Biochemist: The target is a nuclear transport factor 2 family protein from Bacteroidota, possibly a single domain of it: MTTLKENVHTLNNLIISHDTLKAMELFYAHDVQMQENEDSPRQGKEACIEHEKMILDLFDLDYILIDQAINEAGNVVFSEWEMNFTNKETGKSSKRIQVSVQHWHEGLIESEKFYYNRSPKKM

The starting binder is an 86-residue minibinder: MNFNFAQKLLSKDTIKELPKAGKSGNAKEKIKKIIKKAAKESGEDLDEEEIPELAEKIEEILKKHSSPDELKKEIKKVVITFYIDN

The two are predicted to dock like this:
Amino acid sequence: MTTLKENVHTLNNLIISHDTLKAMELFYAHDVQMQENEDSPRQGKEACIEHEKMILDLFDLDYILIDQAINEAGNVVFSEWEMNFTNKETGKSSKRIQVSVQHWHEGLIESEKFYYNRSPKKM
Amino acid sequence: MNFNFAQKLLSKDTIKELPKAGKSGNAKEKIKKIIKKAAKESGEDLDEEEIPELAEKIEEILKKHSSPDELKKEIKKVVITFYIDN
Repeated sequence: MTTLKENVHTLNNLIISHDTLKAMELFYAHDVQMQENEDSPRQGKEACIEHEKMILDLFDLDYILIDQAINEAGNVVFSEWEMNFTNKETGKSSKRIQVSVQHWHEGLIESEKFYYNRSPKKM
Repeated sequence: MNFNFAQKLLSKDTIKELPKAGKSGNAKEKIKKIIKKAAKESGEDLDEEEIPELAEKIEEILKKHSSPDELKKEIKKVVITFYIDN
């Protein structure tokens, strides 16, 4: 039996090693719900993987784990990530600091919500 | 509301309208008009450089793709790229 901490360690390593699709395949529940900020949620593992594939087709992505808190009693994981995007077409680089809040159940992620600032419009 | 803007651009009505705009002799200007309408209706504040950039990318998509599903997929890629790069 794997603990939440052990599963999260495996998940982190897959993300850092550029294996996010494998991480999603291993750890997302079939009926997972994924939400970014105030956007409408994305429902289902297949839809979430399809969205991730589209991002990976467009960008190279590097993740740096900044901080993480695991509430084992509540099965909730808070992760702060630095994401570095490189546009494959143009070479333009972008950085996002993002917090993920995951609710786990029986070794799987049943929901994940992402929080990050969108680029402000300056005048 | 970035999602609302993408939702407006990917709506059934817009996906029907875009090929007609793309075939006109004034395609880029008509596509800009569609983008401005979607931005206004969704509360997205696009500046005067962003609208032509999006219009050009959508015009290129319209030259290569005609099915509604293909248009939605390719326009979604353009919107995703726009929000990550900006």

Where do they meet?

Structural biologist: The binder's fifth helix lies across a largely hydrophobic patch, made of the target's helical H51, M54 and L58 and its strand residues F59 and F85, with N87, K92 and S94 alongside. Binder F3 rests on a target loop at D39 and S40, and binder E50 pairs with target K121. All structures and binding effects here are computed, not measured. Each trial is compared with the parent, the best design so far.

Biochemist: Trial 1 makes two changes in the fifth helix, K73→E and D85→S. K73 grazes target M54, while D85 packs on target F59 and K92 and hydrogen-bonds to N87 and, through backbone, K92. Does the binder become less sticky?

Structural biologist: Yes, far less, by prediction. The variant cannot be placed on the target with confidence, so the parent stays. Serine may be too short to replace the aspartate's contacts, but the charge reversal at 73 could equally be responsible.

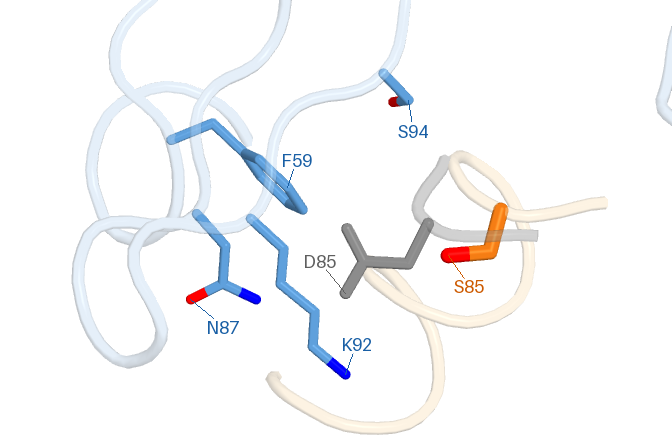
D85→S near target F59, N87, K92 and S94, with the old side chain gray, the new one orange and target residues blue. Dashes in these pictures mark polar contacts in a single prediction; a bond that most other predictions lack is treated as absent in the text.

Biochemist: Trial 2 is M1→G with F3→R. M1 has no lasting contact, and F3 lies on target D39 and S40. Worth it?

Structural biologist: Probably, yes. A gain in binding is predicted, and both changes carry forward. Neither new residue holds a steady contact in this model, so the contacts don't explain the gain.

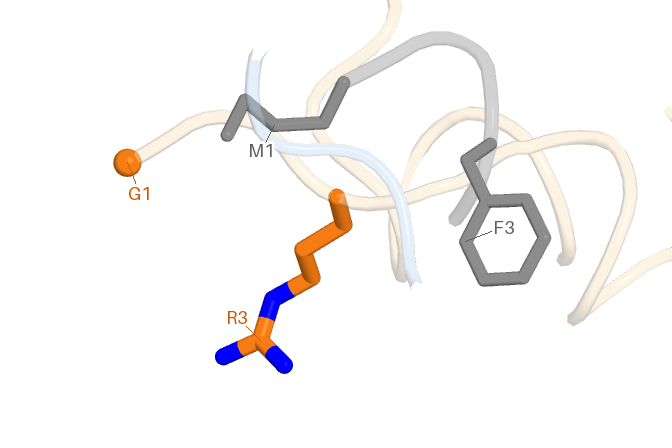
F3→R and M1→G, with the old binder laid onto the new pose and no target residue close enough to draw.

Biochemist: Trial 3 combines I80→M and Y83→S. I80 sits on target H51, M54 and L58, and Y83 on target R118. How does that affect recognition?

Structural biologist: Recognition is predicted to suffer, so both are dropped. M80 keeps M54 and reaches target I55 but leaves H51 and L58, and S83 loses R118. Flexible methionine may fit less snugly than branched isoleucine, and serine has no ring to lay against arginine. Either could account for the decline.

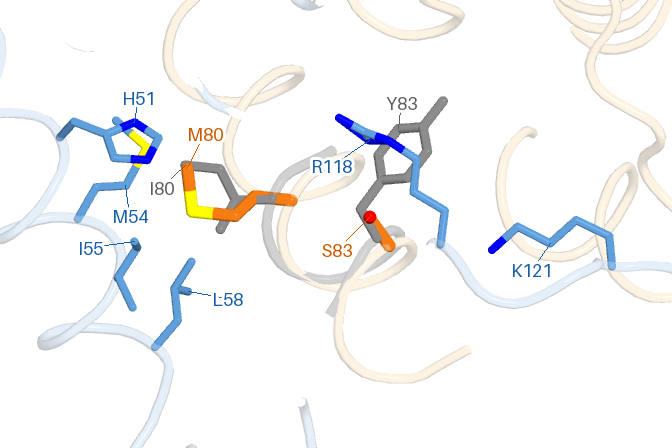
I80→M and Y83→S with target H51, M54, I55, L58, R118 and K121.

Biochemist: In trial 4, K73→Y and K76→E replace a lysine that brushes target M54 and one that packs on it. Better or worse binding?

Structural biologist: Better, the model says, and both join the parent. Y73 and E76 each pack on M54. At the N-terminus, binder G1 gains a backbone hydrogen bond to target D39, and R3 settles on target R42. Aromatic rings pair well with methionine, which may help, though the tyrosine's share isn't isolated.

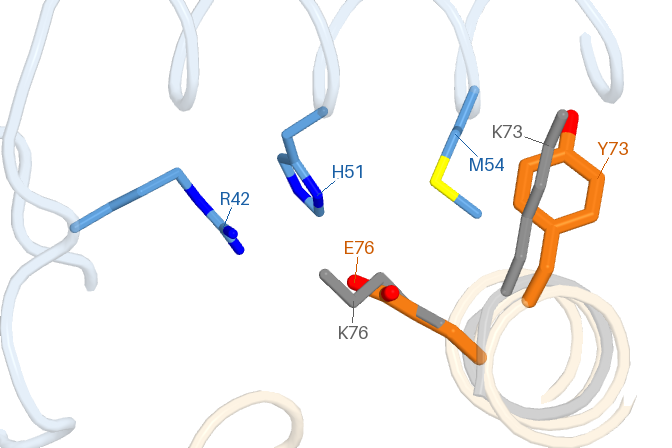
K76→E and K73→Y with target R42, H51 and M54.

Biochemist: Trial 5 is P52→K in the fourth helix, where the proline makes no steady target contact. Is the binder less sticky?

Structural biologist: No, it is predicted to be stickier, and K52 is kept. The lysine doesn't engage the target either, and binder E50 loses a salt bridge to target R118, so contacts offer no explanation. Removing a proline might steady the helix.

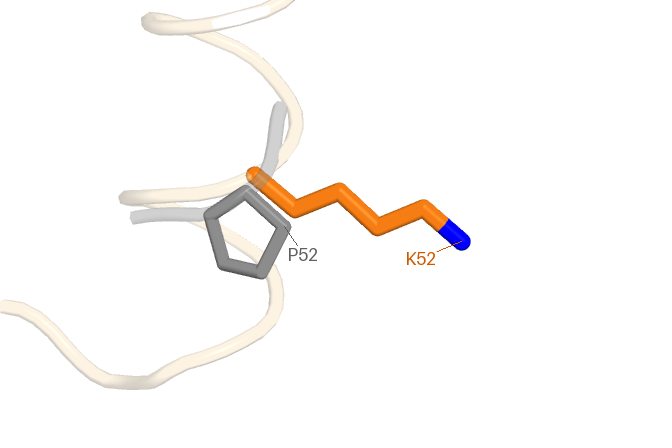
P52→K, with no target residue close enough to draw.

Biochemist: For trial 6, consider I84→L. This fifth-helix isoleucine packs on target F59 and F85, with a backbone hydrogen bond to S94. Worth making?

Structural biologist: Probably not; binding is predicted to fall, and I84 stays. Leucine keeps all those contacts and adds target I55, so no lost partner explains it. Perhaps isoleucine's branching fits the two rings better.

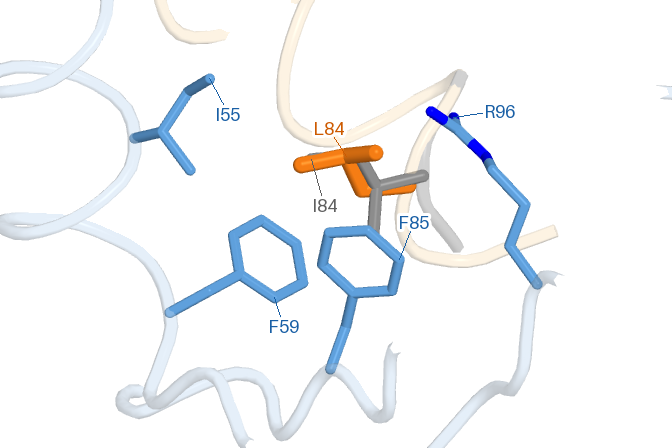
I84→L with target I55, F59, F85 and R96.

Biochemist: Trial 7 pairs Q7→T with E50→L. Q7, in the first helix, just touches target S40, and E50 forms the salt bridge with target K121. What happens to recognition?

Structural biologist: It suffers in the prediction, and the parent stands. T7 loses contact, and L50 only skims target M123. Binder G1 and N2 also lose their backbone bonds to target D39, and R3 its bond to the target P41 backbone. Leucine cannot pair with lysine's charge, but the loosened N-terminus is as plausible a cause.

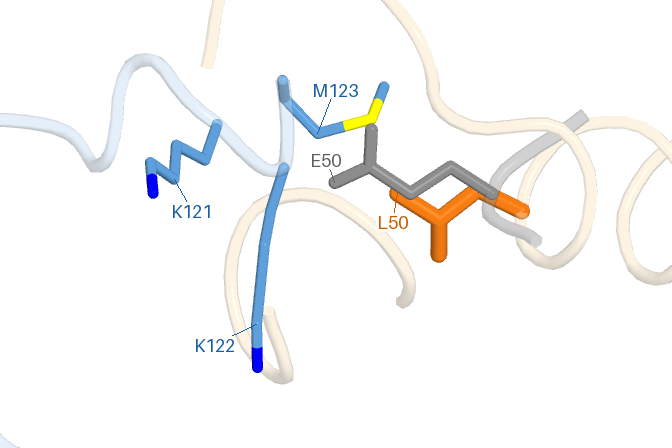
E50→L with target K121, K122 and M123.

Biochemist: Trial 8 is I15→L, at a second-helix position with no steady target contact. Would it bind better or worse?

Structural biologist: Neither; predicted binding is similar. Leucine also stays clear of the target, and I15 is retained.

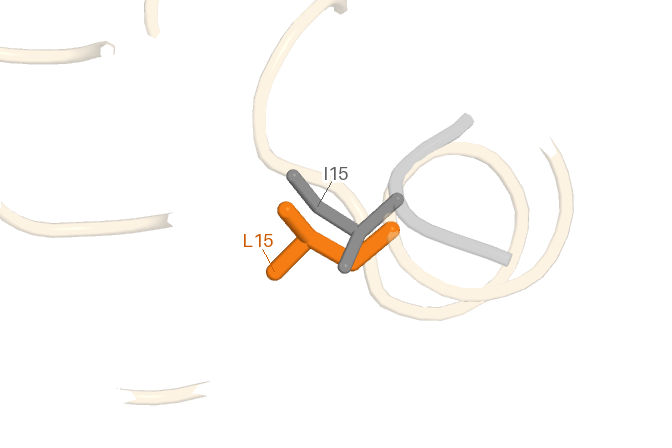
I15→L, with no target residue near enough to show.

Biochemist: Trial 9 brings R3→D and Y73→M. R3 now lies along target D39, P41 and the like-charged R42, making hydrogen bonds that involve backbone at D39, S40 and P41. Y73 packs on target M54. Less sticky?

Structural biologist: Yes, less sticky as modelled, so neither is adopted. D3 has only a backbone bond to target S40, and M73 scarcely reaches M54. Binder G1 and N2 let go of target D39 as N2 bonds to S40 and N4 shifts from the S40 backbone to D39. Aspartate may be unwelcome by this acidic loop, or the missing ring at 73 may matter.

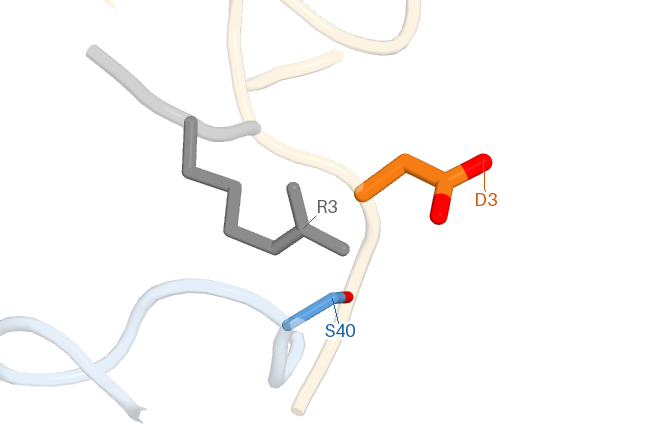
R3→D with target S40, the old binder laid onto the new pose.

Biochemist: Trial 10 is N2→P, at the start of the first helix, where N2 makes a backbone hydrogen bond to target D39. Is that worthwhile?

Structural biologist: Probably, yes. Binding is predicted to improve, and P2 enters the parent. Proline gives up that bond and lightly touches target E36, D39 and Y116, while binder Q7 gains a hydrogen bond to target S40. Proline suits the beginning of a helix and may help position this one against the loop.

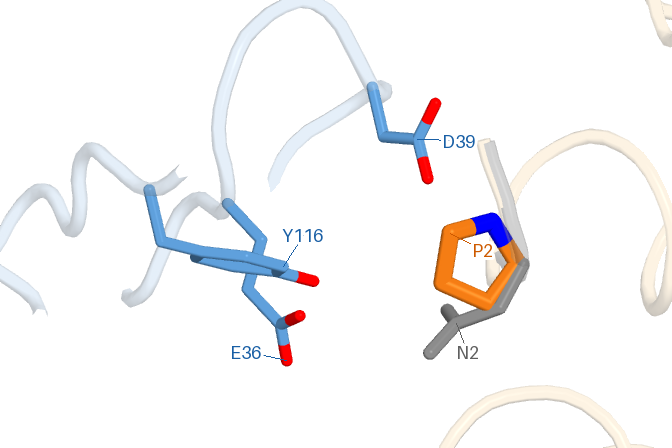
N2→P with target E36, D39 and Y116.

Biochemist: Trial 11 has R3→M and K77→H. R3 still spans the target loop from D39 to R42, and K77 packs on target M54 and L58. How does recognition fare?

Structural biologist: It is expected to suffer, and both are set aside. M3 packs on target E36 and D39, keeping the D39 backbone bond, and H77 retains M54 and L58. Binder P2 gains target R118, and Y73 trades M54 for a hydrogen bond to target D57. Binder I80 loses target H51, and Q7 loses S40. Histidine may disturb its neighbours' packing, though the two changes can't be separated.

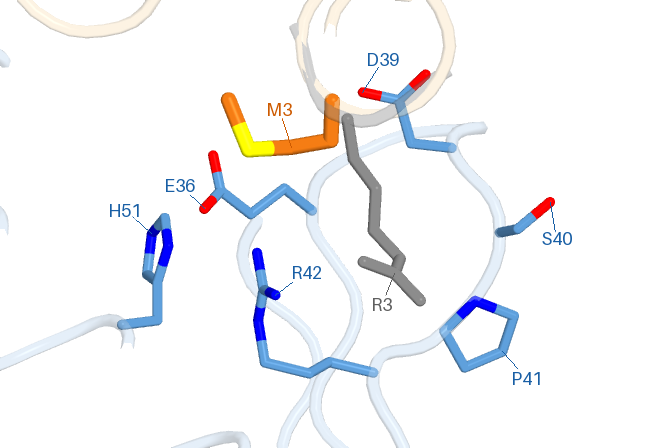
R3→M with target E36, D39, S40, P41, R42 and H51.

Biochemist: Trial 12 makes D45→M and E76→L. D45, in a loop, has a backbone bond to target K121, and E76 packs on target M54. Better or worse?

Structural biologist: Neither, it should be similar, so the parent is unchanged. M45 loses contact, but binder D47 forms a salt bridge with K121, perhaps compensating. L76 still packs on M54, with no evident benefit from being more hydrophobic. Binder R3 gains a bond to target S40 and stops packing on P41.

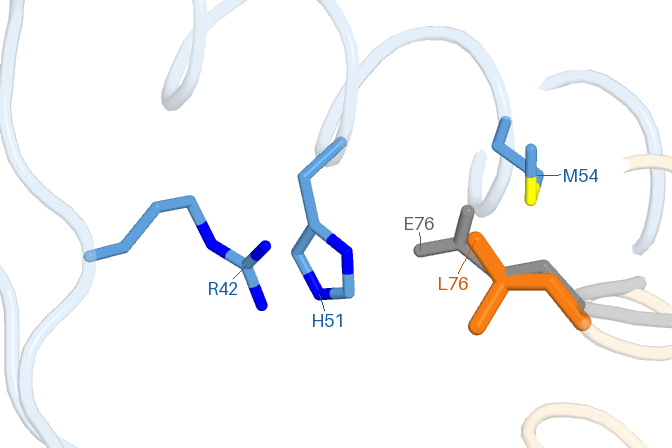
E76→L with target R42, H51 and M54.

Biochemist: Trial 13 is E48→D, in the fourth helix, where E48 has no regular target partner. Does stickiness drop?

Structural biologist: No, the prediction is about equally sticky. Aspartate keeps the charge and finds no partner either. E48 stays.

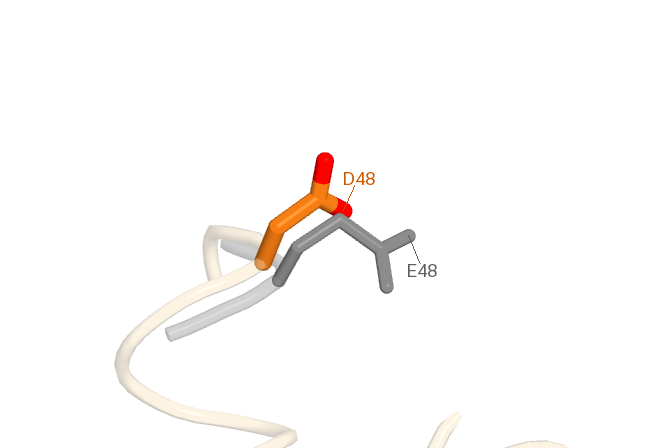
E48→D, with no target residue in drawing range.

Biochemist: Trial 14, E60→K, reverses a charge further along that helix, again at a residue without steady target contact. Worth it?

Structural biologist: Not for binding; no real change is expected. K60 is also out of contact, probably why the reversal matters little. E60 remains.

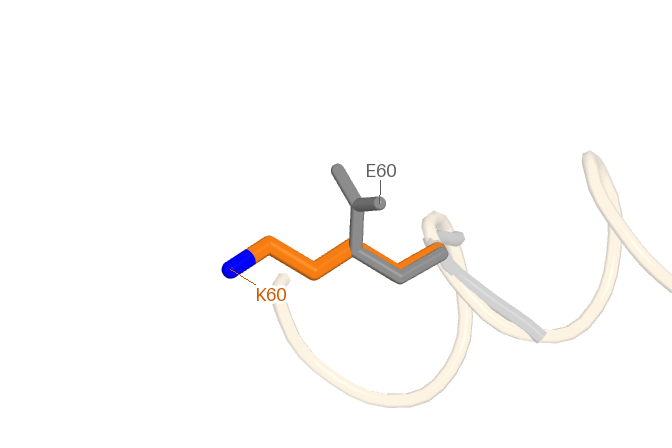
E60→K, with no target residue close enough to draw.

Biochemist: Trial 15 is R3→A alone, shortening the side chain that lies along target D39 to R42. What is the effect on recognition?

Structural biologist: It looks essentially the same in the model, and R3 stays. Alanine keeps the packing and backbone bond at target D39. Binder N4 adds a backbone bond there, P2 packs on target R118, and K77 trades target M54 for a salt bridge with D57. Binder Q7 loses S40 and Y83 loses R118. The arginine side chain therefore seems dispensable, with other contacts rearranging to compensate.

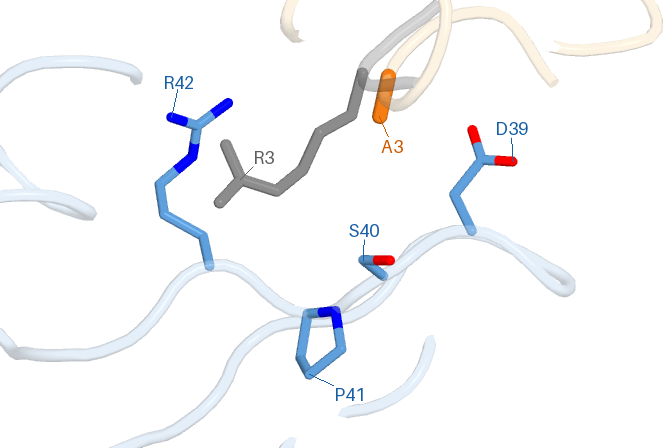
R3→A with target D39, S40, P41 and R42.

Biochemist: Trial 16 is T81→V, where the fifth-helix threonine rests on target F59. Does it bind better or worse?

Structural biologist: Neither, by prediction, so T81 is kept. Valine holds F59 and adds target L58. The two side chains have nearly the same shape, which may count for more here than the hydroxyl.

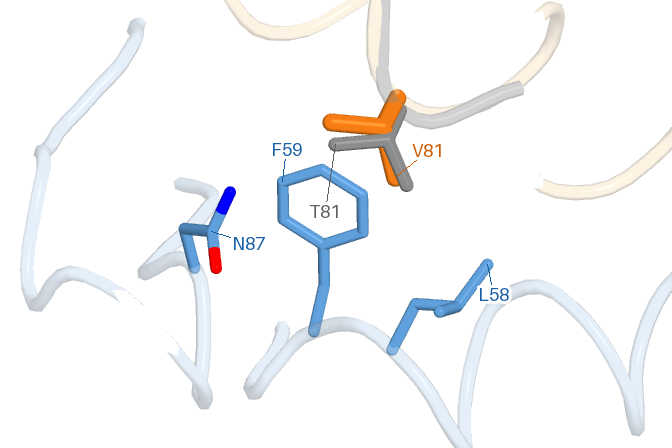
T81→V with target L58, F59 and N87.

Biochemist: Trial 17 combines P2→A and D85→E. P2 brushes target E36, D39 and Y116. D85 packs on target F59, N87 and K92, bonding to N87 and, through backbone, K92. Is the binder less sticky?

Structural biologist: No, about as sticky in the prediction, and the parent holds. A2 makes a backbone bond to target D39, possibly offsetting the loss of proline. E85 keeps the F59 and K92 packing and the N87 bond, so a longer carboxylate seems acceptable. Backbone bonds to target K92, S94 and K121 disappear, and binder E44 leaves target R118 for the like-charged D39. In exchange, binder D47 pairs with K121 and R3 bonds to S40.

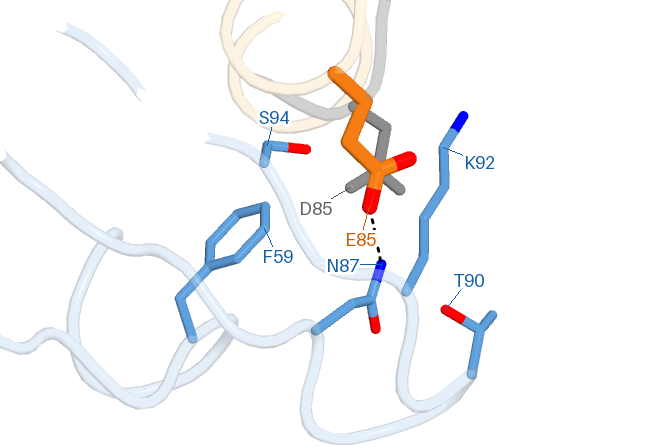
D85→E with target F59, N87, T90, K92 and S94.

Biochemist: Trial 18 is E44→D with E76→D. E44, in a loop, forms a salt bridge with target R118, and E76 packs on target M54. Worth doing?

Structural biologist: Not for binding; little change is expected, and neither is kept. D44 loses the bridge, presumably being too short, while D76 still packs on M54 and binder N4 gains a backbone bond to target D39. That bridge appears expendable.

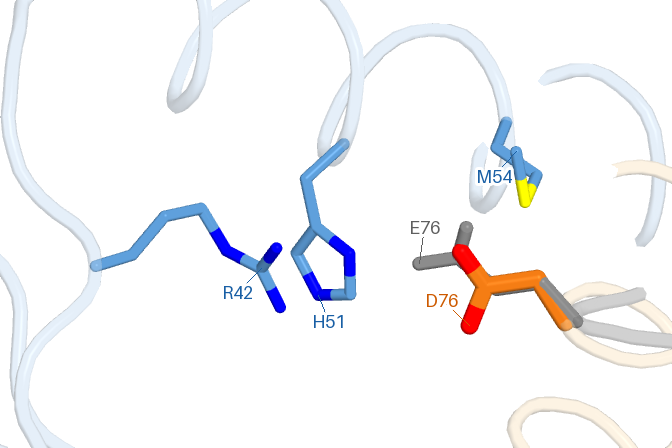
E76→D with target R42, H51 and M54.

Biochemist: Which design comes out best overall?

Structural biologist: The one from trial 10, carrying M1→G, N2→P, F3→R, P52→K, K73→Y and K76→E. Its interface is confidently modelled, and it is predicted to bind far better than the start: GPRNFAQKLLSKDTIKELPKAGKSGNAKEKIKKIIKKAAKESGEDLDEEEIKELAEKIEEILKKHSSPDELKYEIEKVVITFYIDN

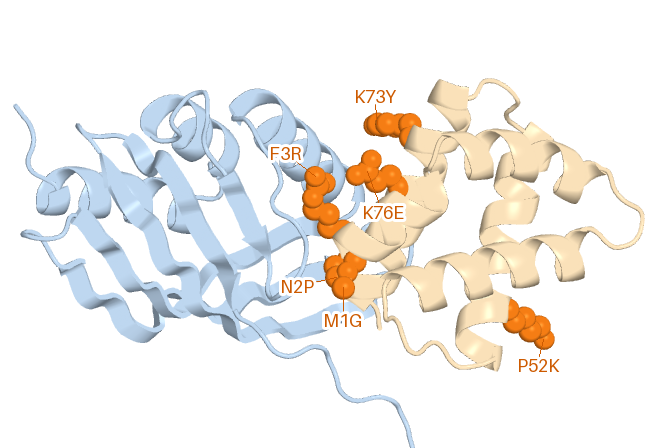
The final complex, with the target pale blue, the binder pale orange and side chains that differ from the start as orange spheres.

Biochemist: So what does this target want from a binder?

Structural biologist: The predictions favor a helix fitted closely to the target's M54, L58, F59 and F85 patch. On the binder, that means isoleucine at 84, small branched threonine or valine at 81, and a carboxylate at 85 to meet target N87. Y73, K77, I80 and Y83 are also favored, although they were only varied alongside other changes. Position 76 tolerates glutamate, aspartate or leucine.

At the target's D39 to R42 loop, the models favor hydrogen bonds from the binder's N-terminus, many through backbone, with proline over asparagine at 2 and either arginine or alanine at 3. They also favor keeping an acid facing target K121 and, away from the interface, lysine over proline at 52.

The clearest thing to avoid is leucine at 84. The paired changes that put aspartate or methionine at 3, leucine at 50, or methionine at 80 with serine at 83 also lower predicted binding, and glutamate at 73 with serine at 85 lowers it sharply.